# Mutating a nanobody against D-aminoacyl-tRNA deacylase

Our target is D-aminoacyl-tRNA deacylase: MTEKGSGPVARTVLQQCLQARLQVKPAEENSEAQFVQIDRGMVIYICFFKGATDDILPKMVSTLLNLRLCESDSGKMVSVLELPGSLLIVPQATLGGKAKGRAMQYHNNISKEDGLRLYRRLCFSV

Our starting nanobody, numbered sequentially along its chain, is: QVQLVESGGGLVQVGGSLRLSCVVSGSVLLVLLIGWYRQAPGKRREMVADIEPFLPDDYAGSVKGRFTISRDNAKKTSYLQMNNVKPEDTGVYYCRLVSRYDYWGQGTQVTVSS

Here is the predicted structure of the unmutated complex.
Amino acid sequence: MTEKGSGPVARTVLQQCLQARLQVKPAEENSEAQFVQIDRGMVIYICFFKGATDDILPKMVSTLLNLRLCESDSGKMVSVLELPGSLLIVPQATLGGKAKGRAMQYHNNISKEDGLRLYRRLCFSV
Amino acid sequence: QVQLVESGGGLVQVGGSLRLSCVVSGSVLLVLLIGWYRQAPGKRREMVADIEPFLPDDYAGSVKGRFTISRDNAKKTSYLQMNNVKPEDTGVYYCRLVSRYDYWGQGTQVTVSS
């Protein structure tokens, strides 16, 4: 762990979309595959790093809701709230990867347990 | 405005099955976490199950193995399949859409009779 650099505690990738459909659970013997789908809005992939706490969530929510990353029908860039649109927020551990040689390392990622807790609280805050 | 409407409650015999539905309507910014709760007379409302697409489904210990939560996103509907019901499953069942505003349905009565 390094204290210098004051590195980020989370990483996101934001994509506007006209529609998004994502399989979230595969088909199994006694159940069909499960999907989530949104119409116009944004897909947000997120990875939390070591050091992330609940304290970062209010600013993160404010930023995600108010950044003008969506193209309206008139071509004007607007926020997802102004569109208005929907959000699909996807936990994506691979965003925390760093290349070292020919391998990927993920040791800066927060634990799975803590990451899921923060993800759930983020969704509760939106 | 967001509205949740439960249905499918009623009288069911011990050991029987019942399927509850929760339809979500209105403009919703994020529809990821849907939960089912129940309240028996004289008791506090308790979580029964919740479903979030990117997390494992969660169940109260008392219903695990007997109840199954699912969702149909095209119909904006969550289902609670109740199998092998017991007298202690009697109560009003509520669905909940968890967000900053916390939306609840009006509830549907389930009564388990011997």

Nobody has measured binding here; every structure and outcome I describe is a computed prediction.

## S99W

When S99W is modeled, the complex is destabilized. Ser99, in the binder's CDR3, only grazes the target's Cys123, Phe124 and Val126. Tryptophan may be too bulky here, but the mutant has no reliable placement to inspect. The starting design remains our best so far, the incumbent.

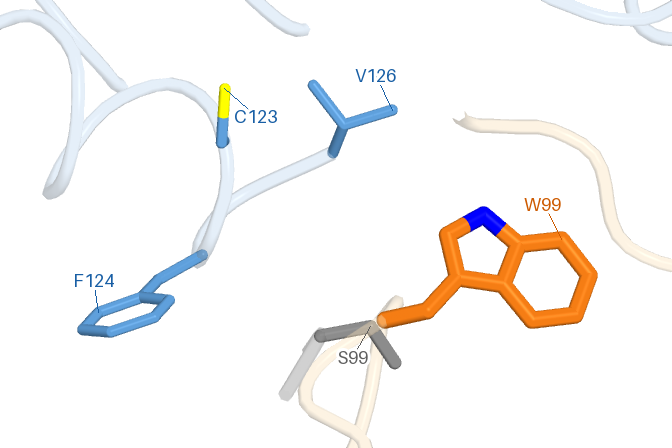
S99W beside target Cys123, Phe124 and Val126, with the old side chain gray, the new one orange and target residues blue. Only one of the repeated predictions is pictured each time, with dashes for its possible hydrogen bonds; some don't hold up in repeat predictions, and the text doesn't count them.

## F54T

I'd call F54T a loser for predicted binding. The binder's Phe54, in CDR2, nestles against target Leu22, Val24, Leu88, Val90, Pro91 and Tyr119. Small, polar threonine probably cannot cover that hydrophobic patch, and the nanobody's position becomes uncertain.

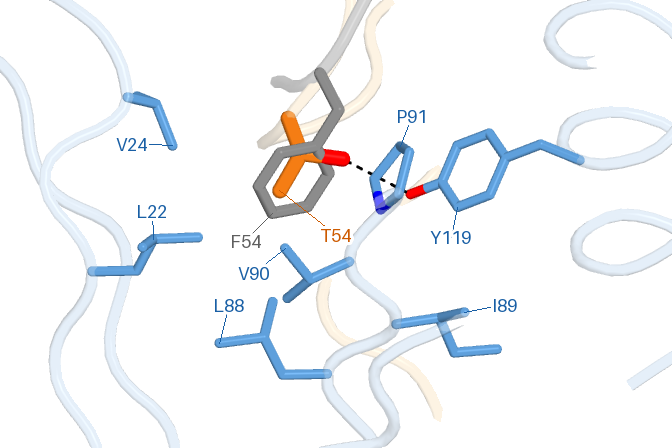
F54T among target residues including Leu22, Val24 and Tyr119.

## S99Y

Carrying S99Y, the modeled complex appears less stable than the incumbent. As with tryptophan, serine's light touch gives way to an uncertain arrangement. I infer that large rings fit poorly at this spot beside the target's Phe124.

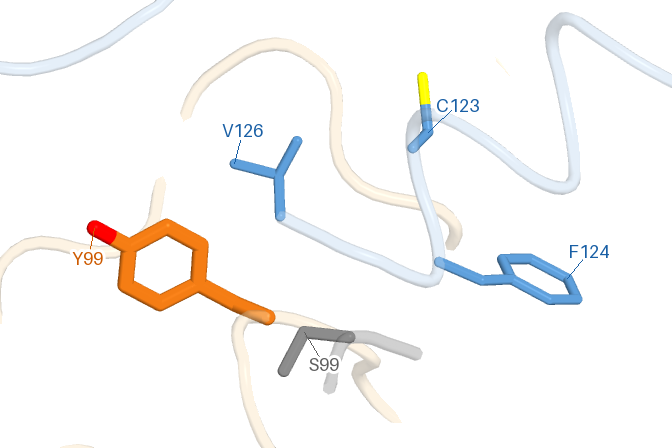
S99Y laid onto the earlier design's pose, beside target Cys123, Phe124 and Val126.

## I51G

For I51G, the prediction is essentially unchanged affinity. Neither residue at this CDR2 position holds a steady target contact. Elsewhere, binder Val31 gains packing on target Val36, binder Leu33 trades target Phe124 for Cys123, and binder Arg71 approaches the target's similarly charged Lys25. These shifts may cancel, and we keep the incumbent.

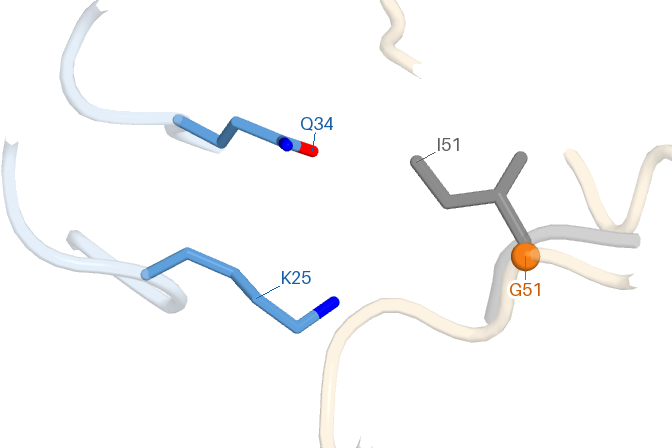
I51G with target Lys25 and Gln34.

## F54H

When F54H is modeled, the complex loses stability. Histidine keeps a ring, but a smaller, more polar one, which presumably suits the target's nonpolar Leu22, Val24 and Val90 less well. No dependable binding geometry emerges.

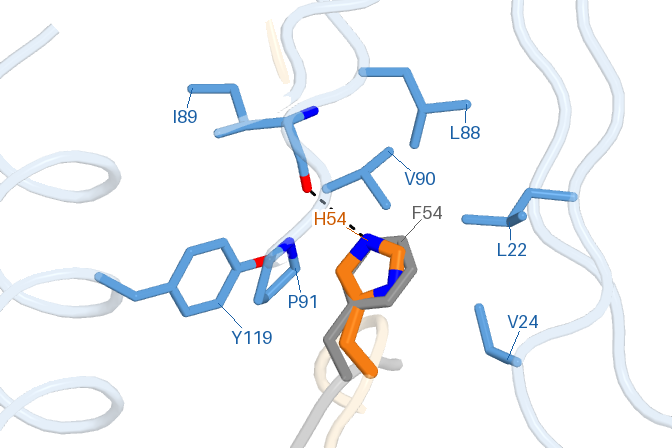
F54H among target residues including Leu22, Val90 and Tyr119.

## L29T

I'd expect L29T to be a loser for binding. The binder's Leu29, in CDR1, lies against target Leu81, Leu87 and Val126, and shares a backbone hydrogen bond with Leu87. Threonine offers less hydrophobic surface, which may explain why this mutant cannot be placed with confidence.

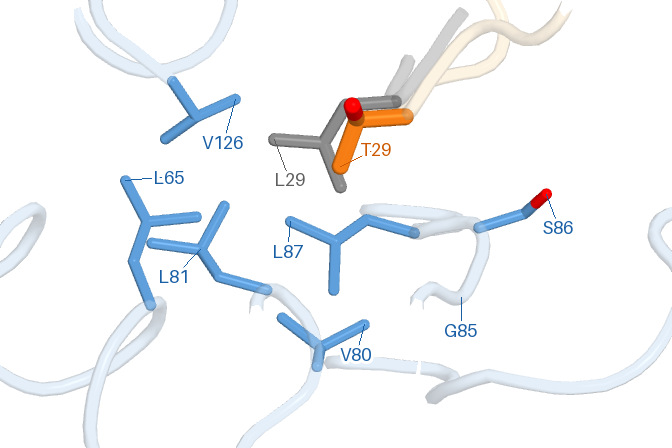
L29T near target residues including Leu81, Leu87 and Val126.

## D50Y

Carrying D50Y, the modeled complex appears about as stable as the incumbent. The binder's Asp50 forms a salt bridge from CDR2 to target Arg120, whereas tyrosine merely brushes target Phe124. Binder Leu32 gains packing on target Val36, while binder Glu52 loses it on target Tyr119. The salt bridge thus seems replaceable, but with nothing gained overall, Asp50 stays.

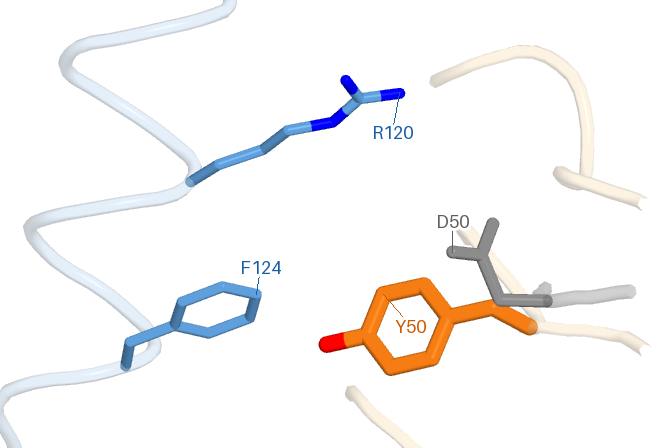
D50Y with target Arg120 and Phe124.

## V28S

For V28S, the prediction is a large gain of affinity. Valine at this CDR1 position just skims target Ser86; serine lightly touches Pro84 and Gly85 as well. Such faint contacts don't explain so large an effect, though a small polar residue may sit more comfortably beside that target loop. This mutant becomes the incumbent.

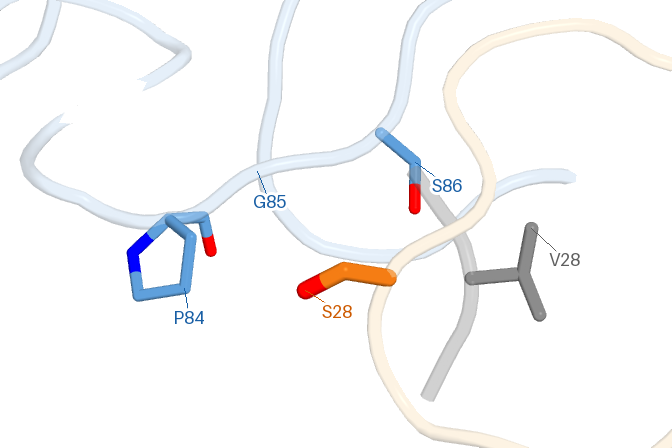
V28S near target Pro84, Gly85 and Ser86, with the old binder laid onto the new pose.

## F54Q

When F54Q is modeled on our new incumbent, the complex is strongly destabilized. The binder's Phe54 still rests on target Leu22, Val24, Val90, Pro91 and Tyr119, but with glutamine no trustworthy pose appears. Burying an amide among mostly nonpolar side chains is probably costly.

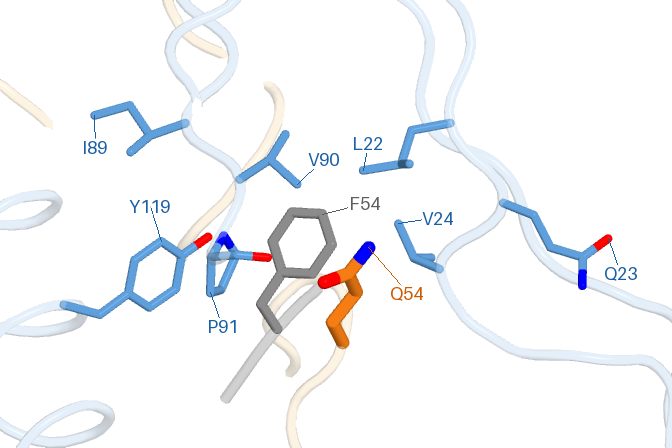
F54Q among target residues including Val24, Pro91 and Tyr119.

## L29I

I'd call L29I a winner for predicted binding. Leucine and isoleucine make the same backbone hydrogen bonds to target Ser86 and Leu87; what's new is that binder Leu33 packs against target Cys123. Beta-branched isoleucine may favor an extended backbone alongside the target strand. Threonine is also branched, however, so hydrophobic character probably matters too. We carry L29I forward with V28S.

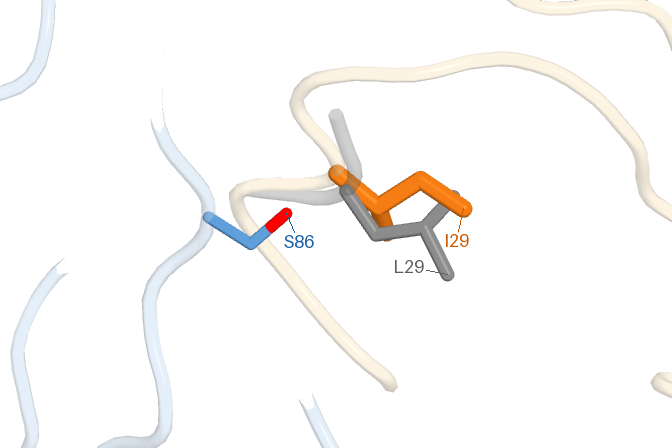
L29I beside target Ser86.

## R100P

Carrying R100P, the modeled complex appears far less stable than the incumbent. The binder's Arg100, in CDR3, makes backbone hydrogen bonds with target Phe124 and Val126 and leans on Ser125 and Val126. Proline lacks a backbone NH and restricts the chain, so it plausibly disrupts this pairing, although the mutant's placement is unresolved.

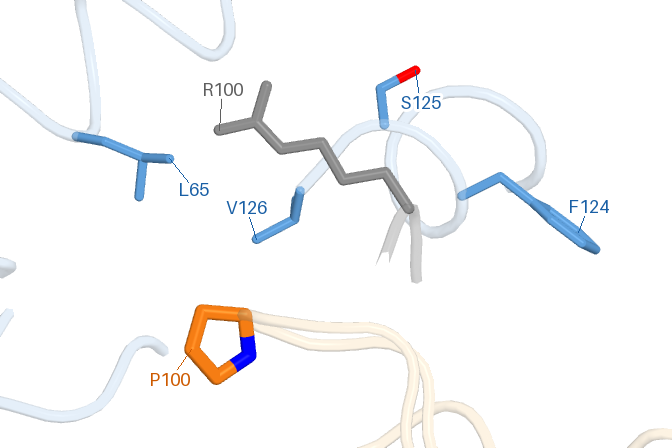
R100P laid onto the earlier design's pose, with target Leu65, Phe124, Ser125 and Val126.

## R100F

For R100F, the prediction is a large loss of affinity. Phenylalanine could in principle keep arginine's backbone hydrogen bonds, yet no convincing complex forms. That suggests the side chain counts as well: flexible arginine may lie along target Ser125 and Val126 in a way a rigid ring cannot.

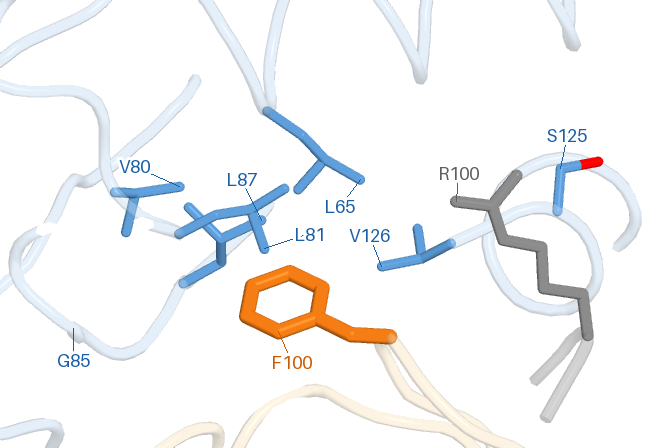
R100F laid onto the earlier design's pose, near target residues including Leu87, Ser125 and Val126.

## L30I

When L30I is modeled, the complex is greatly destabilized. The binder's Leu30 packs against target Leu87, while isoleucine only grazes Leu87 and Val126. Next door, binder Ile29 loses its backbone hydrogen bond with target Leu87. Moving the branch closer to the backbone may be enough to push CDR1 out of alignment.

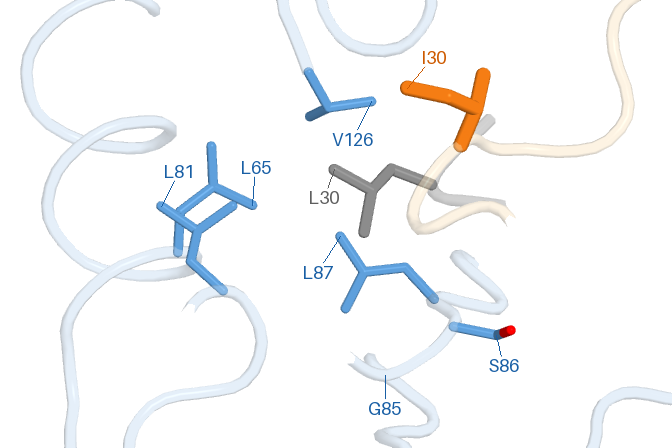
L30I near target residues including Ser86, Leu87 and Val126.

## F54L

I'd call F54L a heavy loser for predicted binding. Phenylalanine's broad contact with the patch around target Val24 and Tyr119 gives way to an ill-defined pose. Since leucine is also hydrophobic, I infer that this site needs the ring's size and flat shape too.

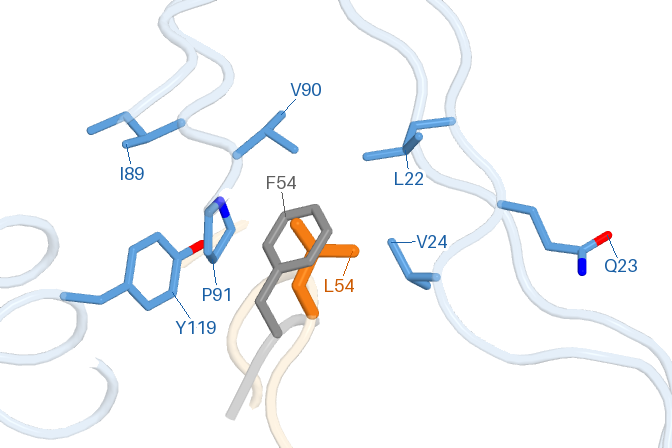
F54L among target residues including Leu22, Val24 and Tyr119.

## L32I

Carrying L32I, the modeled complex appears much less stable than the incumbent. The binder's Leu32 only brushes target Leu88; isoleucine adds glancing contacts with Leu87, Ile89 and Tyr119. Meanwhile, binder Ile29 loses its hydrogen bond to target Ser86, and binder Leu30 and Leu33 lose their packing on target Leu87 and Cys123, respectively. Leucine here may help shape CDR1.

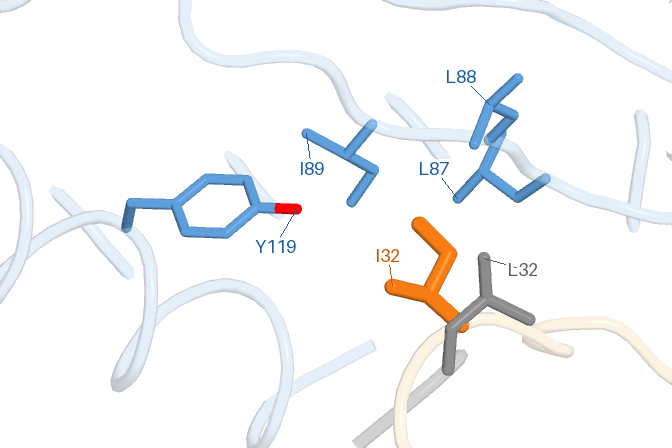
L32I with target Leu87, Leu88, Ile89 and Tyr119.

## L30N

For L30N, the prediction is roughly unchanged affinity. Asparagine gives up packing on target Leu87 and just reaches Cys123 and Val126. Binder Ile29 now packs against target Leu65, Val80 and Leu87, but loses its hydrogen bond to Ser86. Binder Val31 also loses packing on target Cys123, and binder Arg100 its backbone bond with target Phe124. The new packing, absent with L30I, may offset these losses. The incumbent stays.

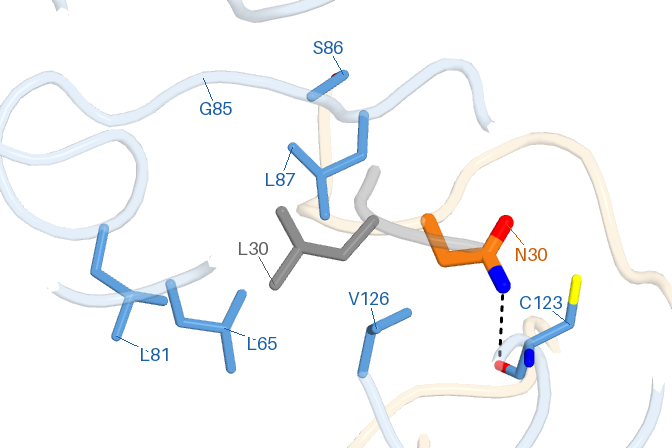
L30N near target residues including Leu65, Leu87, Cys123 and Val126.

## V28S+L29I

Our best design therefore carries V28S+L29I, and its sequence is: QVQLVESGGGLVQVGGSLRLSCVVSGSSILVLLIGWYRQAPGKRREMVADIEPFLPDDYAGSVKGRFTISRDNAKKTSYLQMNNVKPEDTGVYYCRLVSRYDYWGQGTQVTVSS

It is predicted to bind far better than the starting nanobody, with a confidently modeled interface.

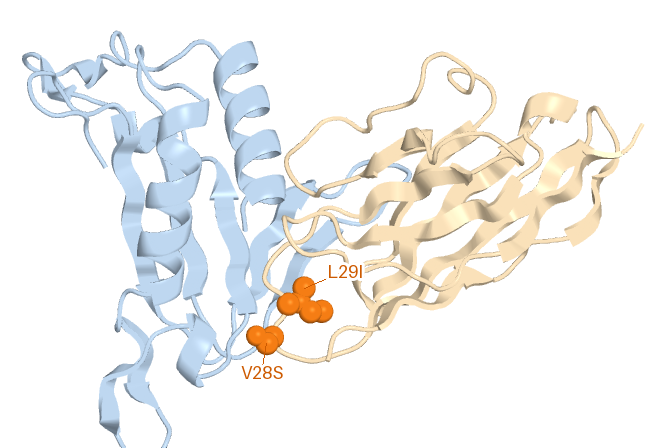
The whole final complex, with the target pale blue, the binder pale orange and the V28S+L29I side chains as orange spheres.

So what does this target want? The predictions favor phenylalanine at binder position 54, spread over the hydrophobic patch around target Leu22, Val24, Val90 and Tyr119, with binder Pro53 and Leu55 packing on either side. In CDR1, they favor small, polar Ser28, which finally rests against target Pro84, and hydrophobic Ile29, whose backbone pairs with the target strand at Leu87. In CDR3, they favor Arg100, bonded through its backbone to target Phe124 and Val126. The binder's Asp50 and Asp58 form salt bridges with target Arg120, although position 50 tolerates tyrosine.

The predictions argue against smaller or more polar residues at binder position 54, threonine at 29, large aromatics at 99, and proline or phenylalanine at 100. They also favor keeping leucine over isoleucine at 30 and 32, though 30 accepts asparagine. The same swap that helps at 29 is very costly at these neighbors, so even a conservative mutation has to be judged where it sits.